Client: The target is a DUF6968 domain-containing protein: MKKTLVTARFDVVNPEGEQLRLKIAIYRPRPDTRSANGDYRCKVKLAGLRDKTFIHGIDALQALSLALAFVESELRAFSDAGWQFYQPGCADQPVDISACYFPML

The starting nanobody, numbered sequentially, is: QVQLVESGGGLVQAGDSLRLSCAASGRTDSIDYVAWFRQAPGKEREFVAAIDWDDGYTYYADSVRGRFTISKDNAKNTVNLRMNSLKSEDTAIYYCAATNDSLIRLNDPAKSFDYWGQGTQVTVSS

Predicted starting complex, target first:
Amino acid sequence: MKKTLVTARFDVVNPEGEQLRLKIAIYRPRPDTRSANGDYRCKVKLAGLRDKTFIHGIDALQALSLALAFVESELRAFSDAGWQFYQPGCADQPVDISACYFPML
Amino acid sequence: QVQLVESGGGLVQAGDSLRLSCAASGRTDSIDYVAWFRQAPGKEREFVAAIDWDDGYTYYADSVRGRFTISKDNAKNTVNLRMNSLKSEDTAIYYCAATNDSLIRLNDPAKSFDYWGQGTQVTVSS
């Protein structure tokens, strides 16, 4: 069983107005047993059937860093497509994902 | 590619407790959630409770909150539903379901679940 490193949960409304619950999970980077070079991979679960999304890196730090960049890219795509994010169970508490999680500094 | 087998249903009296079990087999490492649903005669299938397969986070329908407890036995790949303070309104066929999806529809959660057991009858007599 892979060990979850972090999890975040949101209530979301898609562009068609459907209410859903979204989980983001990032798992502890592990050595990629298929890599001849000792590379690492970092599993990410995010929306849909993405249980086989692995982000590869030269080591655990790079795999994790690239996994966070992947999550940012995916969440910006949801936002650009008109998805609205809220704290779980709190439809009146919107969350600005970009400002809260991926601020431009 | 996931098989689910429910057990533990039966006939009980109002106020009694009952434990349902759902044994998962096959490609269980891809599961995101396991849930219990129920369907009473003449009614639509409704959500009861769900558990995150990896971290154990739980969800409950309002009608069962405080009375039912969903839990997972990692050693046995089994999800349990302990039902306390049973009422006649809890009479239904109870189904175990699993999904590999991190996105669950709130208005119709059953549509988010791909794998289903055959169901176990729970009858609560008054």
């Amino acid at each position: 069983m892979k060990k979850t490193l972090v999890t975040a949960r949101f209530d979301v409304v898609n562009p068609e107005g459907e209410q859903l619950r979204l989980k983001i999970a990032i798992y502890r980077p592990r050595p990629d047993t298929r890599s001849a070079n000792g590379d690492y991979r970092c599993k990410v679960k995010l929306a849909g059937l993405r249980d086989k999304t692995f982000i590869h890196g030269i080591d655990a730090l790079q795999a994790l860093s690239l996994a966070l960049a992947f999550v940012e890219s995916e969440l910006r795509a949801f936002s650009d497509a008109g998805w609205q994010f809220y704290q779980p169970g709190c439809a009146d508490q919107p969350v600005d994902i970009s400002a809260c999680y991926f601020p431009m500094l | 590619q996931v098989q689910l087998v429910e057990s533990g249903g039966g006939l009980v009296q109002a106020g009694d407790s009952l434990r349902l079990s759902c044994a998962a087999s096959g490609r269980t490492d891809s599961i995101d959630y396991v849930a219990w649903f129920r369907q009473a005669p003449g009614k639509e299938r409704e959500f009861v409770a769900a558990i995150d397969w990896d971290d154990g986070y739980t969800y409950y329908a309002d009608s069962v909150r405080g009375r039912f407890t969903i839990s997972k036995d990692n050693a046995k790949n089994t999800v349990n539903l302990r039902m306390n303070s049973l009422k006649s309104e809890d009479t239904a066929i109870y189904y175990c379901a699993a999904t590999n999806d991190s996105l669950i529809r709130l208005n119709d959660p059953a549509k988010s679940f791909d794998y289903w057991g055959q169901g176990t009858q729970v009858t609560v007599s008054s």

Consultant: Every structure and outcome here is computed rather than measured, with each effect judged by comparing how the predicted interfaces score.

Client: The first round is D52T/D55T/I104L on the nanobody. How does it fare?

Consultant: It scores far below the starting design, which stays the running best. In the binder's CDR2, D52 forms salt bridges with the target's R9 and K23, and D55 with R9. In CDR3, I104 makes a backbone hydrogen bond with the target's R21. The mutant cannot be placed reliably on the target. Removing two negative charges from a basic patch is a plausible cause, but I104L may share the blame.

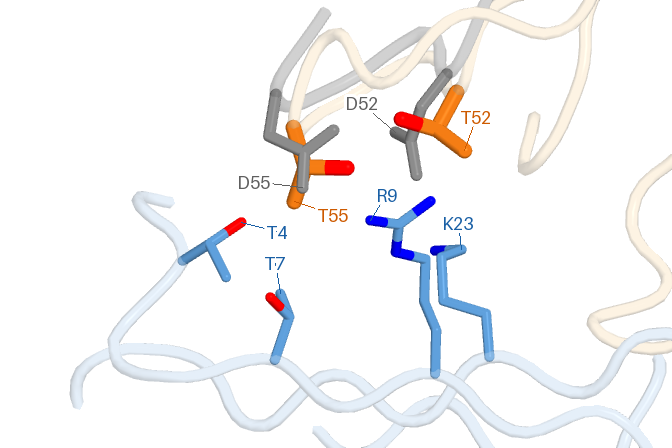
D52T and D55T near target T7, R9 and K23, with old side chains gray, new ones orange and target residues blue. In every panel, a dashed line is a polar contact in that particular model; only those that persist from model to model count as bonds in the text.

Client: What about I104E alone?

Consultant: That is expected to hurt badly. Binder I104 pairs with target R21 through its backbone, which glutamate could also do, yet no dependable binding arrangement emerges. The contacts don't explain this. Perhaps isoleucine helps hold CDR3 in shape.

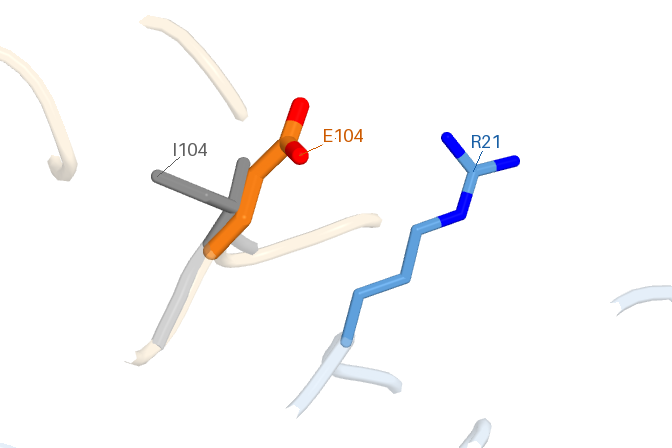
I104E beside target R21.

Client: And W53M/Y57I/L106V?

Consultant: It scores level with the running best and isn't kept. In CDR2, W53 only grazes target M1, and methionine finds no lasting contact. Y57 rests against target R9, which isoleucine hardly reaches. In CDR3, valine keeps L106's backbone bond to target Q19 and its packing against Q19, L20 and R21. Contacts added elsewhere, including a salt bridge from binder D29 to target K52, bring no net gain.

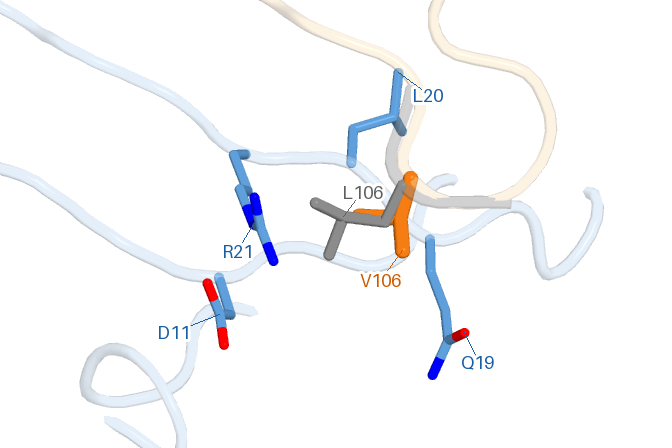
L106V with target Q19, L20 and R21.

Client: What does S102G do?

Consultant: The prediction is essentially unchanged. This CDR3 serine lies against target K23 and bonds to it backbone to backbone. Glycine gives up the packing but keeps the bond, suggesting that the main chain matters more here. Binder D54 and Y59 also lose polar contacts, with no evident net cost. The starting design stands.

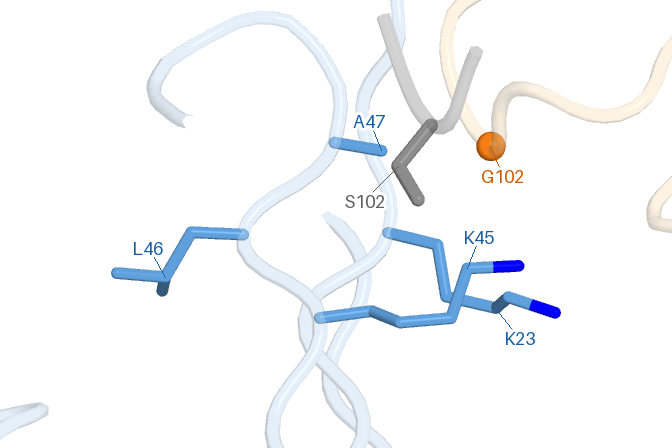
S102G among target K23, K45, L46 and A47.

Client: How does D52F compare?

Consultant: It comes out behind. Phenylalanine can lean on target K23, but it cannot replace the aspartate's salt bridges to R9 and K23. Binder D32 also loses its bridge to K23, and binder L103 its packing against target W83. The likely lesson is that this basic patch prefers a carboxylate to an uncharged ring.

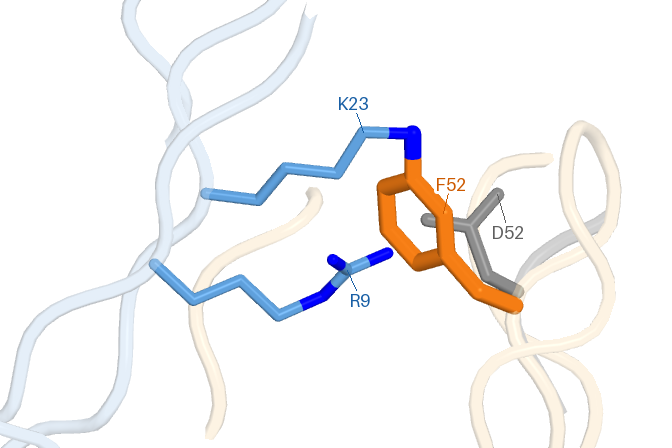
D52F near target R9 and K23.

Client: And Y57I by itself?

Consultant: It makes no real difference, so it isn't carried forward. The tyrosine's packing against target R9 dwindles to a glancing contact with isoleucine. The ring at binder position 57 appears to contribute little.

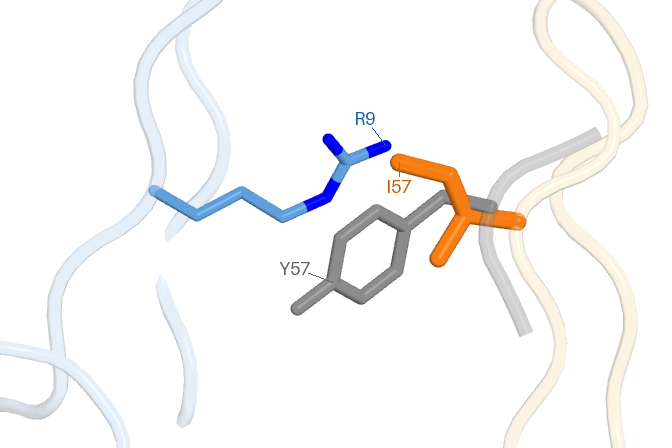
Y57I beside target R9.

Client: What happens with S30T/R105S/L106F?

Consultant: This ties with the running best and is set aside. In CDR3, R105's salt bridge to target E18 becomes a hydrogen bond from serine, while binder K111 picks up a bridge to E18. Phenylalanine keeps L106's contacts and also reaches target D11. Position 30, in CDR1, stays at the fringe. New salt bridges form to target R50 and K52, but more contacts need not mean a better prediction.

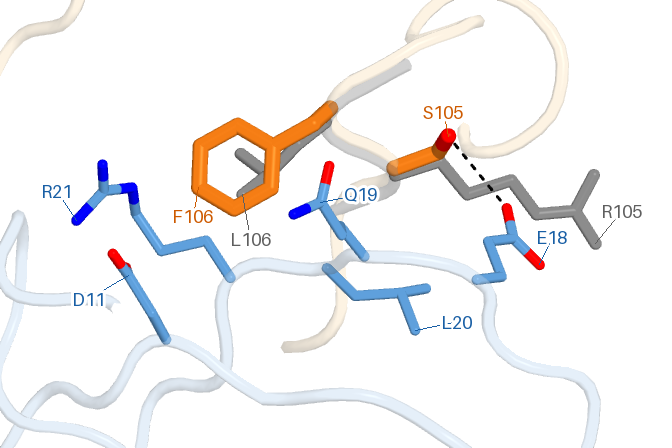
R105S and L106F with target D11, E18, Q19, L20 and R21.

Client: How about N107I?

Consultant: It is expected neither to help nor to hurt. Asparagine and isoleucine at this CDR3 position both just brush target Q19, so trading polar for hydrophobic has little to act on. N107 stays.

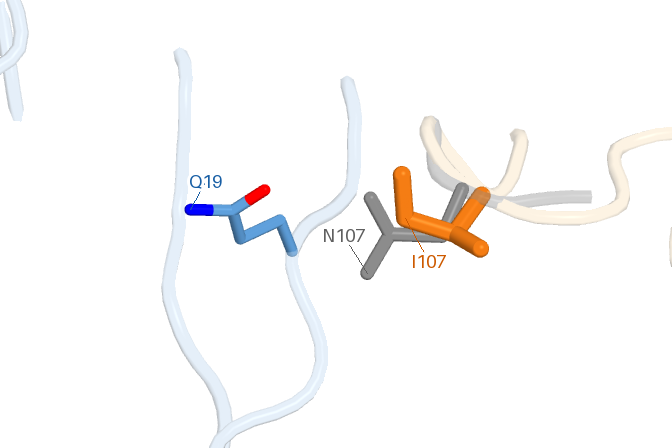
N107I near target Q19.

Client: And D101I?

Consultant: It scores about the same and isn't adopted. Binder D101, in CDR3, hydrogen bonds to the backbone of G48 in a target loop. Isoleucine has no polar side chain for that and only skims G48, so the bond seems dispensable.

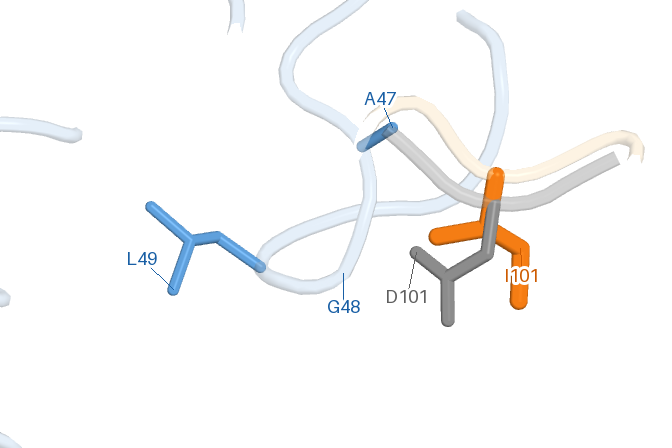
D101I with target A47, G48 and L49.

Client: What comes of S30I/W53G/N107Q?

Consultant: The result is a draw, leaving the running best as it is. Glutamine at 107, longer than asparagine, hydrogen bonds to both the side chain and backbone of target Q19. Isoleucine at 30 is as peripheral as the serine, and glycine at 53 drops the faint contact with target M1. Removing a whole tryptophan at no net cost suggests that it is no anchor.

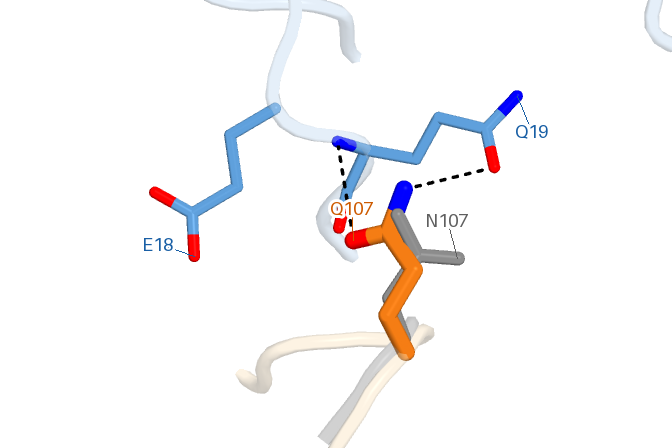
N107Q beside target E18 and Q19.

Client: Where does N100D/D101T/R105K land?

Consultant: About even with the running best, so none of these CDR3 mutations is kept. Lysine preserves R105's packing and salt bridge with target E18, as suits another long, positive side chain. Threonine loses D101's bond to target G48, and aspartate loses N100's marginal contact with target D51.

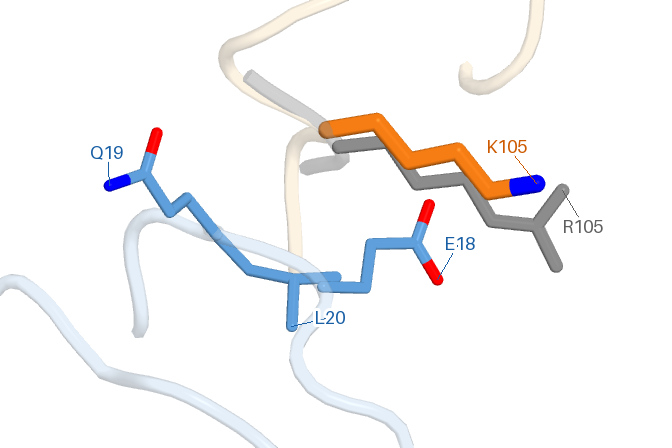
R105K with target E18, Q19 and L20.

Client: And D54W/Y59K/S102E?

Consultant: It comes out far behind. Originally, binder D54 forms a salt bridge with target K45 and a hydrogen bond with Y27, binder Y59 bonds to target R9 and rests on R21, and binder S102 pairs with target K23. The mutant has no trustworthy placement to compare. Replacing an acid with a bulky ring and putting lysine near arginines could both be costly, but no mutation can be singled out.

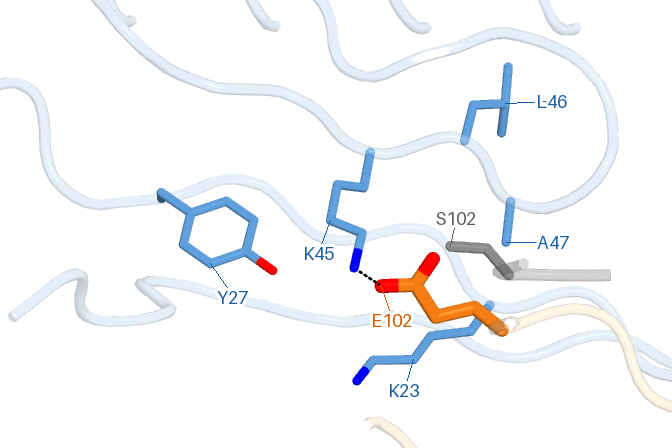
S102E among target K23, Y27, K45, L46 and A47.

Client: What about Y57Q/Y59F/S102K?

Consultant: It scores above the starting design and becomes the running best. Glutamine at 57 still lies against target R9 and adds a hydrogen bond, as an amide oxygen readily does with arginine. Phenylalanine at 59 loses the tyrosine's bond to R9 and packs against that residue instead of R21. Lysine at 102 keeps the backbone bond to target K23 and extends its packing to K45, L46 and A47.

CDR1 also engages more: binder R27 forms a salt bridge with target D51, and binder D32 and Y33 gain contacts with target K23. This round alone cannot divide the credit among the mutations.

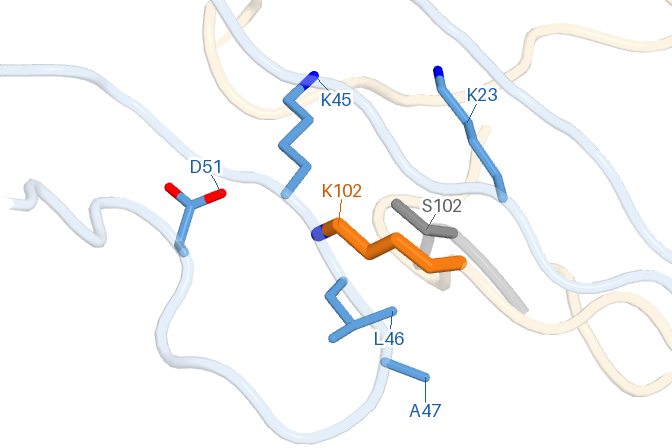
S102K with target K23, K45, L46, A47 and D51.

Client: From that design, what does Q57Y/T99Y/K102G do?

Consultant: It is expected to hurt, and is dropped. Tyrosine at 57 keeps the packing against target R9 but loses the hydrogen bond. Glycine at 102 retains only the backbone bond to target K23. Position 99, in CDR3, has no stable target contact either way, so any effect there is probably indirect. Binder R27, I31 and D32 all lose interactions, though the cause can't be assigned from this combination.

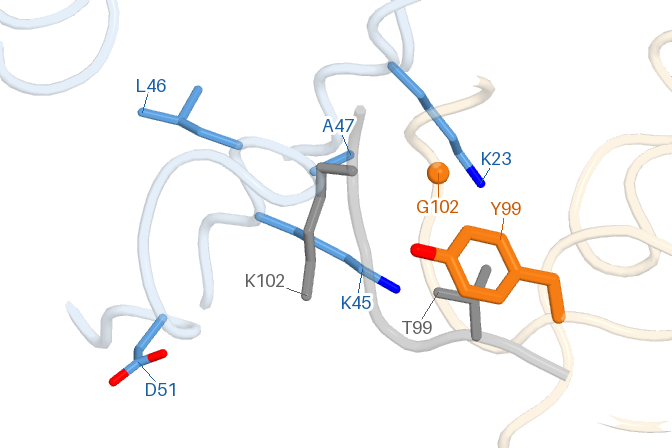
K102G and T99Y with target K23, K45, L46, A47 and D51.

Client: How does I104Y fare?

Consultant: It scores below the running best. Tyrosine keeps the backbone bond to target R21 and adds packing against it, but binder I31 and D54 lose interactions with target K45, and binder R27 loses its bridge to target D51. The ring may shift how the nanobody sits. With glutamate also unfavorable, this position seems to prefer isoleucine's compact, nonpolar shape.

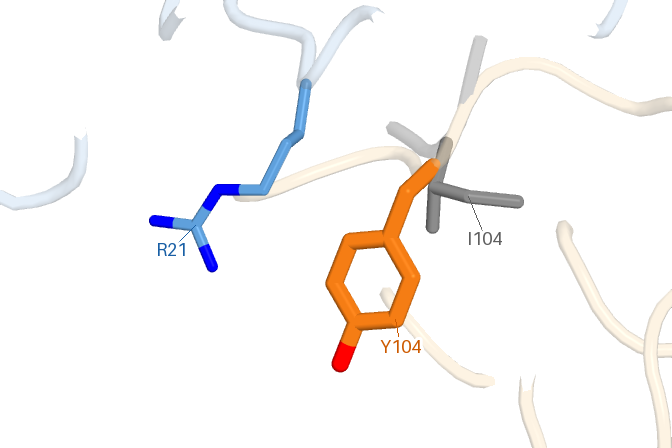
I104Y beside target R21.

Client: And K102W?

Consultant: That comes out behind in the prediction. Tryptophan holds the backbone bond and still rests against target K23 and K45, but exchanges L46 and A47 for A25. Binder R27, I31 and D32 lose contacts, although binder D114 gains a bridge to target R50. A rigid, bulky ring may obstruct CDR1 where a flexible lysine can adapt.

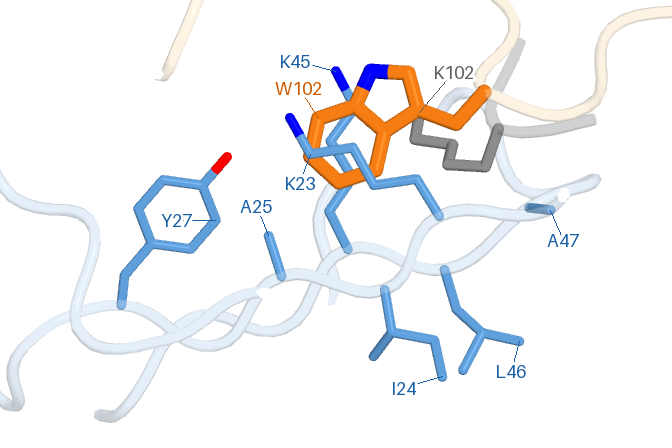
K102W among target K23, A25, K45, L46 and A47.

Client: What does K102G do alone?

Consultant: It is expected to help, and gives the new running best. Glycine sheds the lysine's packing but keeps the backbone bond to target K23. Binder D29 gains a backbone hydrogen bond to target K45 and binder D101 bonds to target G48, while binder D32 loses its bridge to K45. Removing the side chain may let neighboring loops settle, although that must depend on context, since S102G is neutral in the starting design. The result also points to Q57Y, T99Y or both as the trouble in Q57Y/T99Y/K102G.

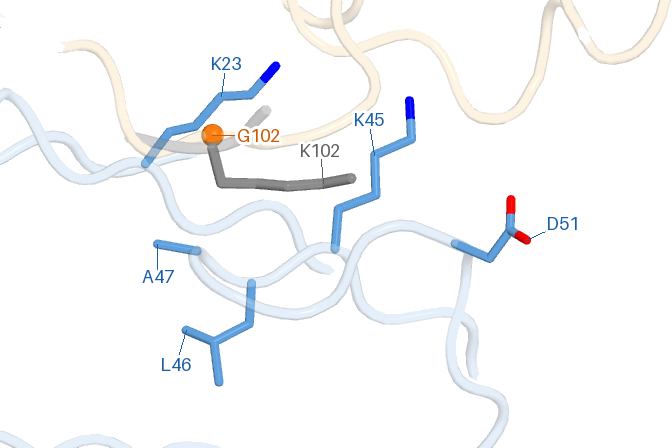
K102G with target K23, K45, L46, A47 and D51.

Client: And D29E?

Consultant: It scores on a par with the running best and isn't kept. In CDR1, glutamate preserves the aspartate's backbone bond to target K45 and its salt bridge with K52, so either acid seems to fit. Binder R27's bridge to target D51 disappears without clear cost.

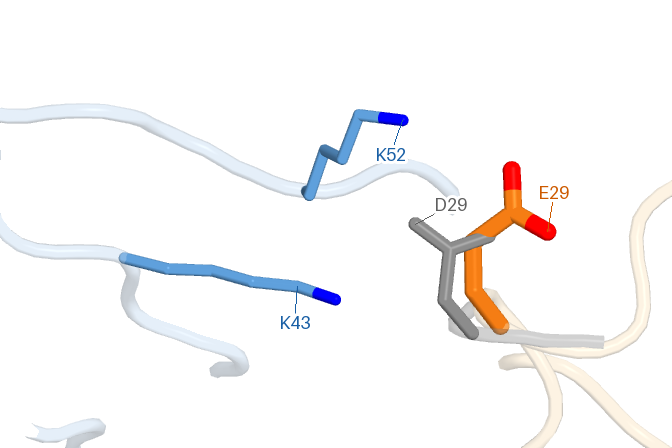
D29E near target K43 and K52.

Client: Which design is best overall?

Consultant: The one carrying Y57Q/Y59F/S102G relative to the start: QVQLVESGGGLVQAGDSLRLSCAASGRTDSIDYVAWFRQAPGKEREFVAAIDWDDGQTFYADSVRGRFTISKDNAKNTVNLRMNSLKSEDTAIYYCAATNDGLIRLNDPAKSFDYWGQGTQVTVSS

It scores far above the starting design, and its predicted interface is moderately confident. Since S102G alone changes little, the gain appears to need Y57Q, Y59F or both.

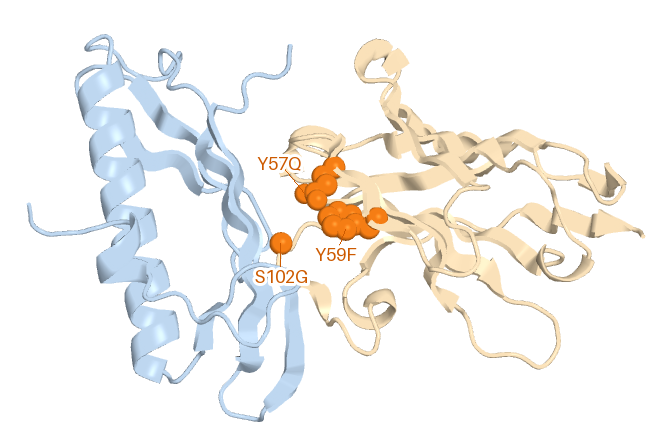
The whole final complex, with the target pale blue, the binder pale orange and side chains that differ from the start as orange spheres.

Client: So what does this target want from a binder?

Consultant: The predictions favor a CDR3 that pairs with a target strand, backbone to backbone, through binder positions 102, 104 and 106 opposite target K23, R21 and Q19. Isoleucine is preferred at 104, and glycine at 102 once Q57 and F59 are present, while 106 accepts several hydrophobic side chains. Binder L103 sits against target L20, L22, A47 and W83, which suggests a hydrophobic anchor, though no round varies it.

They also favor acids facing the target's basic R9, K23, K45 and K52. The evidence is most direct for binder D52, with D29, D32, D54 and D55 forming further salt bridges. Around target R9, the preferred pairing is glutamine at 57 with phenylalanine at 59. Binder positions 30, 53, 101, 105 and 107 look tolerant.

The changes to avoid, on these predictions, are stripping the acids from CDR2, putting glutamate or tyrosine at 104, and crowding 102 with tryptophan.